The binder, an antibody Fv, covered two helices of the ATP-cone domain of the transcriptional repressor NrdR from Hyphomonas neptunium, along with the glycine-rich loop and short strand between them.

Target sequence: IIVVKRDGKRSLFDREKLQRSILIALRKRPVDRDRIDQMVSGIVRKLESGGETEVPSSEVGELVMEALKRVDPVGYVRYASVYRDFKDPSD

Starting design: VH: QVQLQESGPGLVKPSQTLSLTCSFSGFSFSTRSYAVGWIRQPSGKGLEWLAHINSSGSTYYNPSLKSRLTISKDTSKNQVSLKITSVTAADTAVYFCARLRSPFYDFDSWGQGTLVTVSS VL: DIQMTQSTSSLSASVGDRVTITCRASQSLLGLVNWYQQKPGKAVKLLIYWAGSLASGVPSRFSGSGSGTDYTLTISSLQQEDFATYFCQQHYGFPYTFGQGTKLEIK

This is the structural model for those sequences.
């Protein structure tokens, strides 16, 4: 699966990169390693079951936000505020 | 505001080709957000997914029926069509078109369905 | 093909009851299960997607849960308009498959 960024740049989907970004969002949260791995596997399978060979990075972000919402609402709020709210220092 | 409506022949004779059209409004294939698919339900029975077509033009078919199915789209008309060749009485069902929502791929909006009867 | 089994084909309940409908998959699905409501003569309605996410416009008395092979749809306080047939559906792999349905009837 190829991820297409807003600027049109393409890169190969990287499961480990996705997992690391989720771990950062859940830092200091009471979510065990097995739940995180299952969440990542579910996101990967969702992308595969859609059948597309190219996926916008924004759609990967939507899946991450929805998965976080189900697993840890606090982590969801943290991730969503960074992703949608330009008041945060990160861009 | 999202609406899908099926149209079809009502009655088809065995061995003929069944042609169905889904006309929709409130969304389009000009964005990646949506795909359209077909699900059928024989009287008093469960639902069977038949096929869907993505905004990219990629098609997906139920393997049990793949040799008889063709799905296509007309993006400018907001229409998706399904053909089923060599129909038998087993193809008698209510046929629904429904929208698939990317990236979740749930059927989040359905038409009301159209009955197709295969009989001489 | 992945089989989705709804062990109860028909369920009787009264307004105000808590109702649970179950669905079992022939393999683990990683939560890729949706729930739909069907009433005669009406368009099918999405209730729950991705095991537990509530679809837009669906009342909060509906909830979904489950993992692995076992999934449930719960209606916390049954209303008159909830008498319908309910289907689970897996989105894990092709072909997408549905459970046989559970008809919820007035007692």
């Amino acid at each position: 699966i190829i991820v297409v960024k807003r600027d049109g740049k393409r890169s190969l989907f990287d499961r480990e990169k996705l997992q690391r970004s989720i771990l950062i969002a859940l830092r200091k949260r009471p979510v065990d390693r097995d739940r995180i791995d299952q969440m990542v596997s579910g996101i990967v399978r969702k992308l595969e079951s859609g059948g597309e060979t190219e996926v916008p990075s924004s759609e990967v972000g939507e899946l991450v936000m929805e998965a976080l919402k189900r697993v840890d609402p606090v982590g969801y709020v943290r991730y969503a505020s960074v992703y949608r709210d330009f008041k945060d220092p990160s861009d | 505001q999202v609406q899908l409506q099926e149209s079809g022949p009502g009655l088809v004779k065995p061995s003929q080709t069944l042609s169905l059209t889904c006309s929709f409004s409130g969304f389009s294939f000009s964005t990646r957000s949506y795909a359209v698919g077909w699900i059928r339900q024989p009287s008093g029975k469960g639902l069977e997914w038949l096929a869907h077509i993505n905004s990219s033009g990629s098609t997906y078919y139920n393997p049990s029926l793949k040799s008889r199915l063709t799905i296509s789209k007309d993006t400018s008309k907001n229409q998706v069509s399904l053909k089923i060749t060599s129909v038998t009485a087993a193809d008698t069902a209510v046929y629904f078109c429904a929208r698939l929502r990317s990236p979740f791929y749930d059927f989040d909006s359905w038409g009301q369905g159209t009955l197709v009867t295969v009989s001489s | 093909d992945i089989q989705m089994t709804q062990s109860t084909s028909s369920l009787s309940a009264s307004v105000g009851d808590r109702v649970t409908i179950t669905c079992r998959a022939s393999q683990s699905l990683l939560g890729l299960v949706n729930w739909y409501q069907q009433k005669p003569g009406k368009a099918v309605k999405l209730l729950i997607y991705w095991a537990g996410s509530l679809a837009s416009g669906v009342p909060s008395r509906f909830s979904g849960s489950g993992s692995g092979t076992d999934y449930t749809l719960t209606i916390s306080s049954l209303q008159q308009e909830d008498f319908a047939t309910y289907f689970c559906q897996q989105h894990y792999g092709f072909p997408y498959t549905f459970g046989q349905g559970t008809k919820l009837e007035i007692k």

Every structure was modelled, and every verdict on binding was a prediction from the computed interface rather than a measurement. Numbering is sequential along each chain. Binder residues are labelled heavy or light, and unlabelled residues belong to the target.

At the start, the heavy chain met the acidic Glu52, Glu59 and Glu62, while the light chain lay over the basic Arg45, Lys46 and Arg70. This design was the first reference.

## Candidate 1

Heavy P103H with light S53Y gave a far poorer predicted binder. Heavy Pro103 had rested against Glu59, Glu62 and Leu63, and light Ser53 had hydrogen-bonded to Glu66. Either larger ring may have crowded that helix, but no reliable pose emerged to show it.

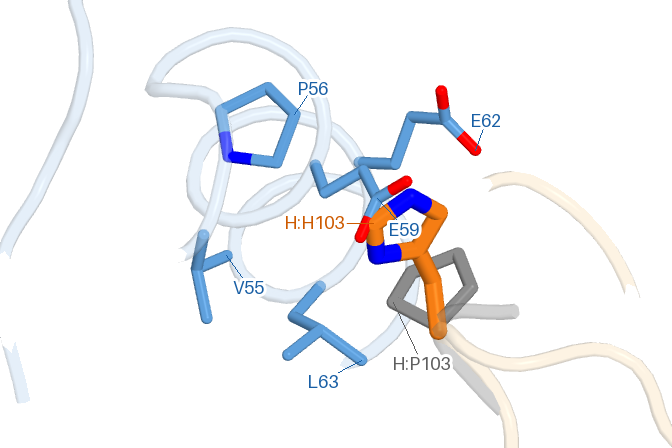
Heavy P103H on the earlier pose, with the old side chain gray, the new one orange and target residues, including Glu59, Glu62 and Leu63, blue. The close-ups each come from a single predicted structure, whose polar contacts are dashed; only those that persist from model to model count as bonds in the text.

## Candidate 2

The single swap heavy R32Y produced a much poorer predicted binder. The arginine had formed a salt bridge with Glu59, hydrogen-bonded to the Glu54 backbone and leaned on Pro56. The variant could not be placed with confidence, suggesting that a neutral ring was no substitute beside this acidic patch.

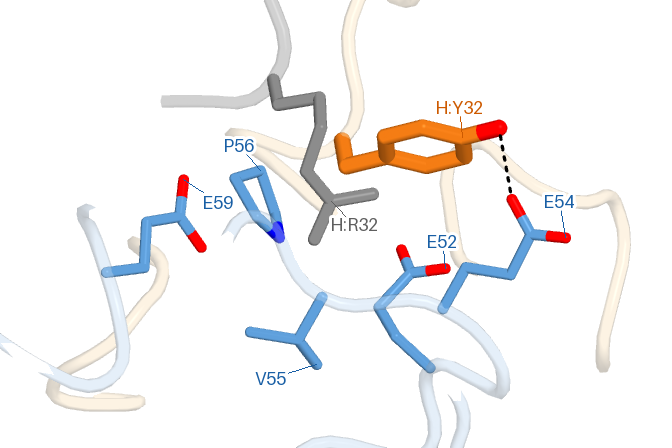
Heavy R32Y beside Glu54, Pro56 and Glu59.

## Candidate 3

With heavy R32K and light Y92Q, the design was a far poorer predicted binder and had no dependable pose. Lysine kept the charge suited to Glu59 but lacked arginine's branched hydrogen-bonding group, while glutamine removed an aromatic residue from against Arg45. Either loss could have been responsible.

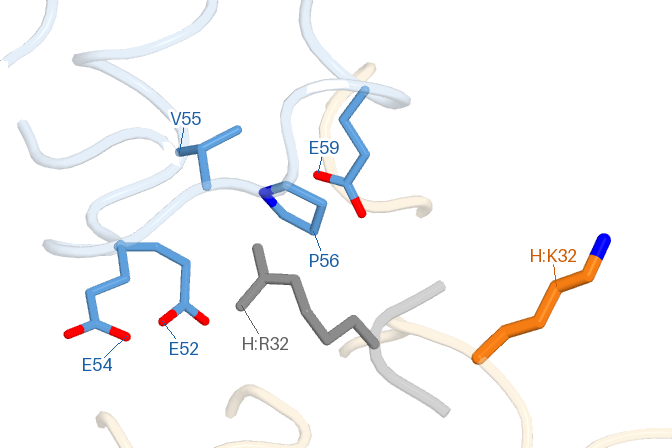
Heavy R32K on the earlier pose, near Glu54, Pro56 and Glu59.

## Candidate 4

Light L32I and light H91D made a better predicted binder, which became the reference. Light Ile32 lay against Arg45 and Lys46 as the leucine had. Light His91 had only grazed Ser49, whereas the aspartate formed a salt bridge with Lys46. That charge pair was the likelier source of the gain, although neither swap was tested alone.

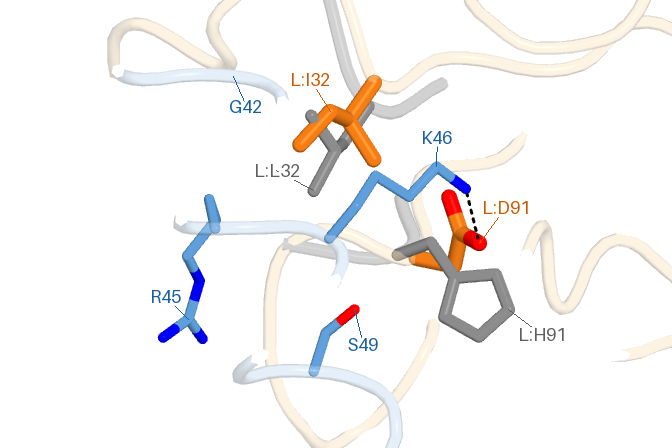
Light L32I and H91D with Arg45, Lys46 and Ser49.

## Candidate 5

Combining heavy S56D and Y60V with light W50Y and Y92R yielded a far poorer predicted binder, with an uncertain pose. Light Trp50 had spanned both helices, touching Ile43, Lys46, Leu63, Glu66, Ala67 and Arg70, and heavy Tyr60 had covered Gly51. Both were replaced by smaller residues. The other swaps risked repulsion, putting an acid where serine had bonded to Glu52 and a base where tyrosine had met Arg45.

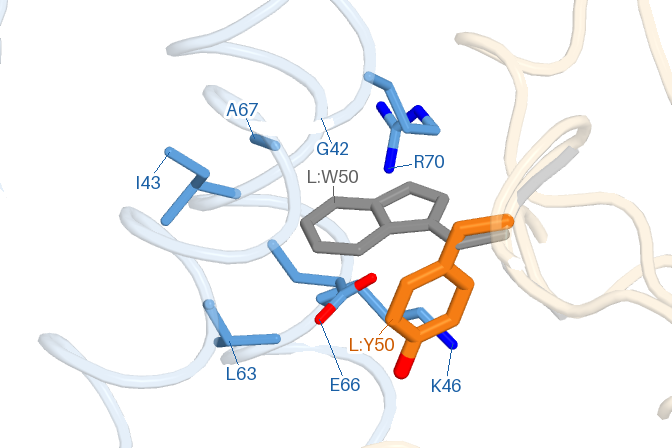
Light W50Y on the earlier pose, among Ile43, Lys46, Leu63 and Arg70.

## Candidate 6

Heavy Y60F, R101N and Y105F, together with light F94Y, gave a much poorer predicted binder that found no settled pose. The two heavy-chain tyrosines had lain on Gly51 and Gly50, light Phe94 had skimmed Ser49, and heavy Arg101 had made no lasting target contact. These contacts did not explain so large a drop.

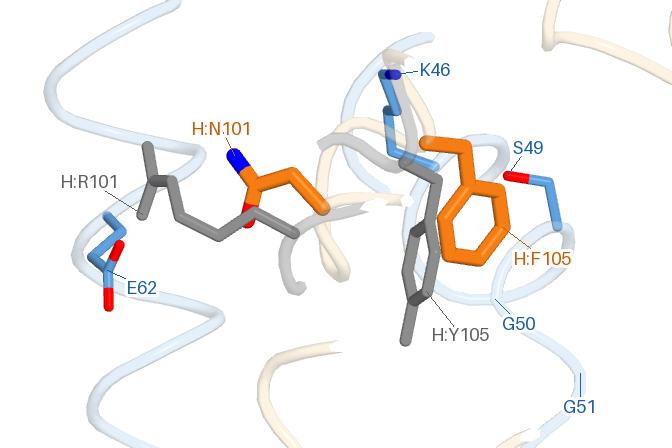
Heavy Y105F and R101N on the earlier pose, near Gly50, Gly51 and Glu62.

## Candidate 7

Light F94M alone left a comparable predicted binder and was not kept. Methionine, like phenylalanine, only brushed Ser49, so there was apparently little to gain or lose.

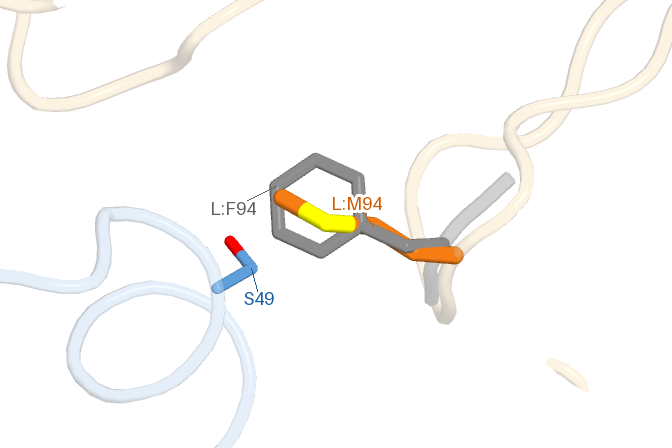
Light F94M beside Ser49.

## Candidate 8

Heavy N54Y and P103V with light W50D and D91Y resulted in a far poorer predicted binder, modelled in a different pose. Heavy Tyr54 bonded to Glu16 instead of Glu52, heavy Val103 met Arg33 and Asp37, and light Asp50 paired with Arg33. Light Tyr91 made only glancing contacts. Losing the tryptophan's broad packing and the Lys46 salt bridge together may have unseated the original arrangement.

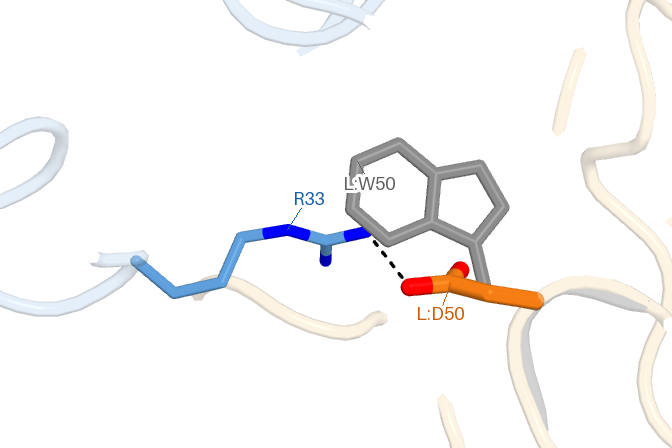
Light W50D near Arg33, with the old binder laid onto the new pose.

## Candidate 9

Heavy S58T with light I32L, A51E and F94M produced a better predicted binder, and all four swaps entered the reference. The restored light Leu32 reached Gly42 as well as Arg45 and Lys46. Light Met94 grazed Ser49 and Gly50, while heavy Thr58 and light Glu51 held no stable contact.

Elsewhere, light Ser53 gained a hydrogen bond to Arg70 and light Tyr96 one to the Ser49 backbone. Heavy Arg32 and heavy Ser56 lost contacts with Glu52, as did light Leu30 with Gly42. No single swap could be credited.

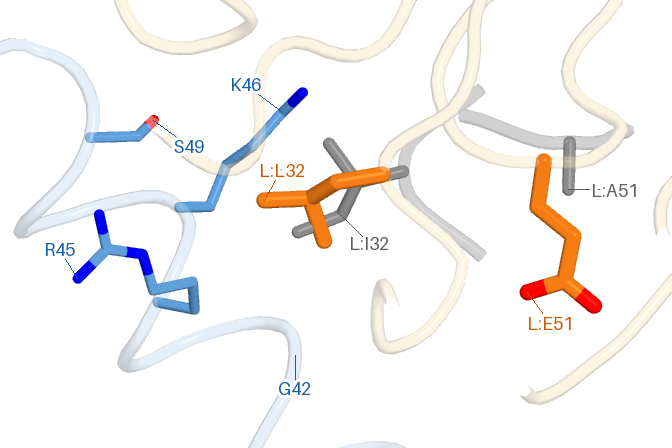
Light I32L and A51E with Gly42, Arg45 and Lys46.

## Candidate 10

After light Y92F and G93S, the design was about as good a predicted binder as the reference, which stayed in place. Light Phe92 preserved the packing and backbone hydrogen bond with Arg45, suggesting that the hydroxyl was dispensable. Light Ser93 scarcely met Arg45, like the glycine before it, and heavy Tyr60 lost its packing on Gly51.

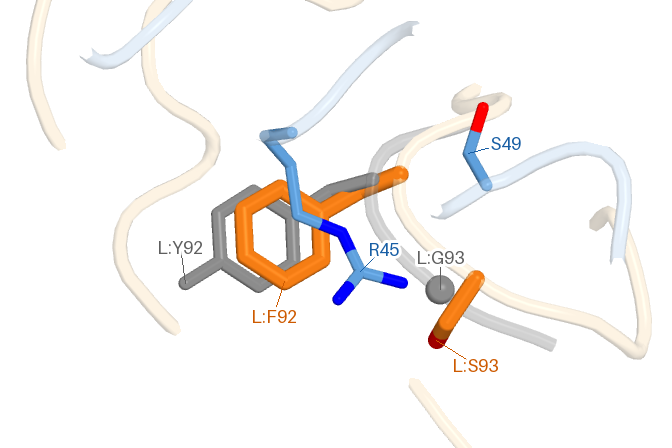
Light Y92F and G93S beside Arg45 and Ser49.

## Candidate 11

Heavy S102K gave a better predicted binder and was carried forward. This CDR-H3 position traded a hydrogen bond to Glu59 for a salt bridge with Glu52, and heavy Arg32 also gained a salt bridge there. A long, positive side chain probably suited the acidic patch better than a short, neutral one.

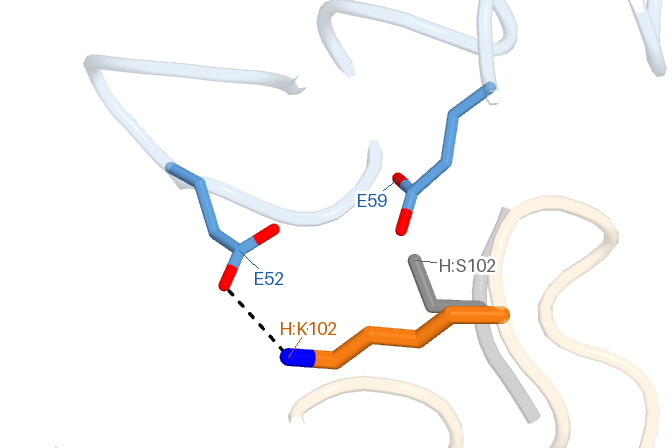
Heavy S102K with Glu52 and Glu59.

## Candidate 12

Heavy K102R and Y105G with light L32P and P95V made a far poorer predicted binder that could not be placed reliably. Arginine kept the charge, but glycine removed a side chain that had covered Gly50 and bonded to Glu52. Proline may have distorted CDR-L1 where leucine had met Gly42, Arg45 and Lys46. Light Pro95 had no persistent contact but may have shaped CDR-L3.

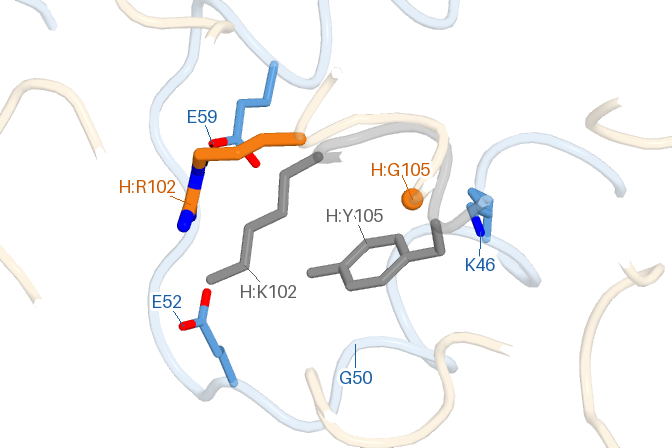
Heavy K102R and Y105G near Gly50, Glu52 and Glu59.

## Candidate 13

The candidate carrying heavy F104E and light Y49N, D91Q and M94L was a much poorer predicted binder, without a trustworthy pose. Heavy Phe104 had nestled against Glu62, Leu63 and Glu66, where another acid would probably be repelled. The light-chain swaps removed the ring against Glu66, the charge facing Lys46 and the methionine by then resting on Gly50.

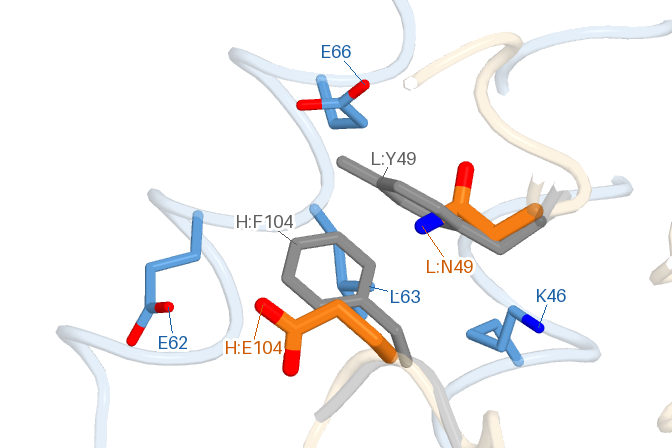
Heavy F104E and light Y49N on the earlier pose, near Glu62, Leu63 and Glu66.

## Candidate 14

Heavy K102T and Y105N with light L30F and Y49I led to a far poorer predicted binder. Heavy Thr102 lost the Glu52 salt bridge, and heavy Asn105 bonded to Ser49 and the Lys46 backbone instead of engaging Gly50 and Glu52. Light Phe30 kept Ser41 but not Gly42, and light Ile49 hardly reached Glu66. Light Trp50 also let go of Arg70. The new hydrogen bonds apparently could not offset these losses.

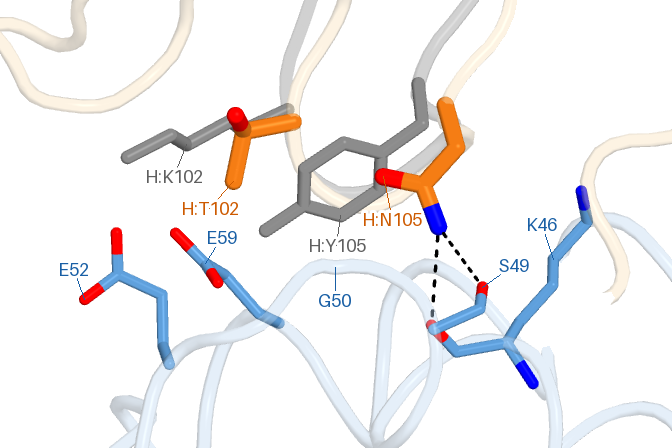
Heavy Y105N and K102T with Lys46, Ser49, Glu52 and Glu59.

## Candidate 15

On its own, heavy Y60L gave a poorer predicted binder. Leucine touched both Gly50 and Gly51, where tyrosine had covered only Gly51, and neighbouring CDR-H2 residues gained hydrogen bonds. However, light Leu32 lost Gly42 and light Met94 lost Gly50. These mixed changes did not clearly explain the decline, though a flat ring may fit the glycine backbone better.

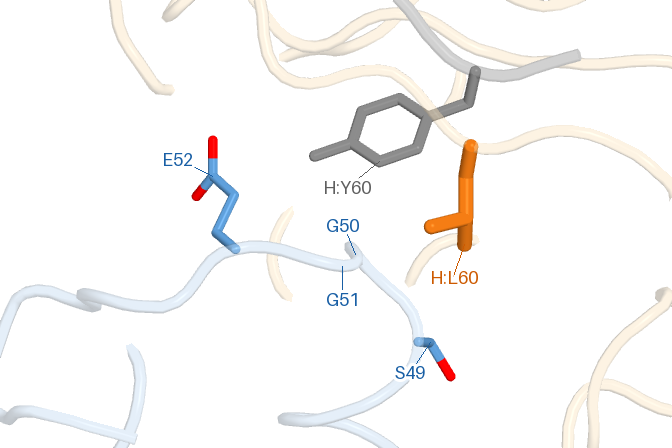
Heavy Y60L beside Gly50, Gly51 and Glu52.

## Candidate 16

Pairing heavy Y60Q with light L32I produced a poorer predicted binder. Glutamine replaced packing on Gly51 with a hydrogen bond to its backbone, and isoleucine fell short of Gly42. Light Glu51 gained a salt bridge with Arg70, but light Trp50 lost Ala67 and light Met94 lost Gly50. The lost packing may have outweighed the polar gains.

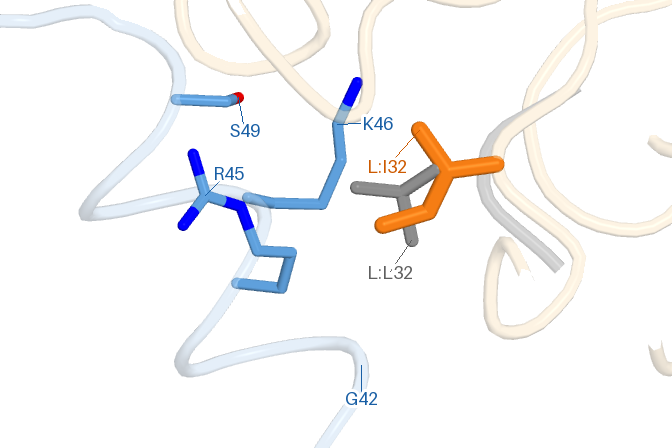
Light L32I with Gly42, Arg45 and Lys46.

## Candidate 17

Heavy F104R with light E51Q, D91L and Y92D was a far poorer predicted binder whose pose remained unresolved. The swaps removed aromatic residues from against Leu63 and Arg45. They also neutralised light Asp91 and light Glu51, which in the reference formed salt bridges with Lys46 and Arg35, respectively. Their separate effects were unknown.

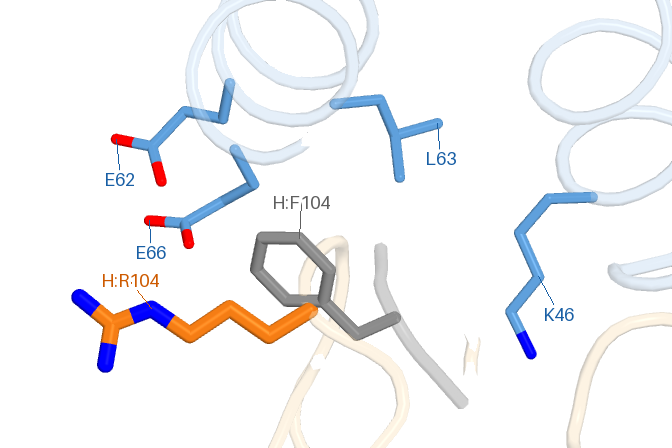
Heavy F104R near Lys46, Glu62, Leu63 and Glu66.

## What the predictions favoured

Candidate 11 was the best design overall and a far better predicted binder than the start. It carried heavy S58T and S102K and light A51E, H91D and F94M.

Final design: VH: QVQLQESGPGLVKPSQTLSLTCSFSGFSFSTRSYAVGWIRQPSGKGLEWLAHINSSGTTYYNPSLKSRLTISKDTSKNQVSLKITSVTAADTAVYFCARLRKPFYDFDSWGQGTLVTVSS VL: DIQMTQSTSSLSASVGDRVTITCRASQSLLGLVNWYQQKPGKAVKLLIYWEGSLASGVPSRFSGSGSGTDYTLTISSLQQEDFATYFCQQDYGMPYTFGQGTKLEIK

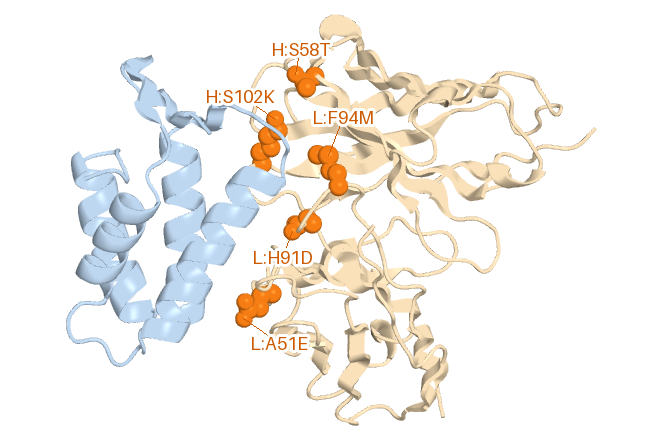
The final complex, with the target pale blue, the binder pale orange and side chains that differ from the start as orange spheres.

The predictions favoured complementary charges: heavy Arg32 and heavy Lys102 at the Glu52 and Glu59 patch, and light Asp91 opposite Lys46. Single swaps supported the two basic residues, as well as tyrosine over leucine at heavy position 60. The evidence for light Asp91, and for light Glu51 near Arg35, came only from combinations.

Around these charges, the favoured models kept light Trp50, heavy Pro103 and heavy Phe104 packed about Leu63, heavy Tyr105 on Gly50, light Tyr49 on Glu66 and an aliphatic residue at light position 32. Light position 92 accepted tyrosine or phenylalanine, and light position 94 phenylalanine or methionine. The predictions disfavoured combinations that shrank the interface aromatics or replaced them with charges, removed the salt bridges, or set like charges face to face.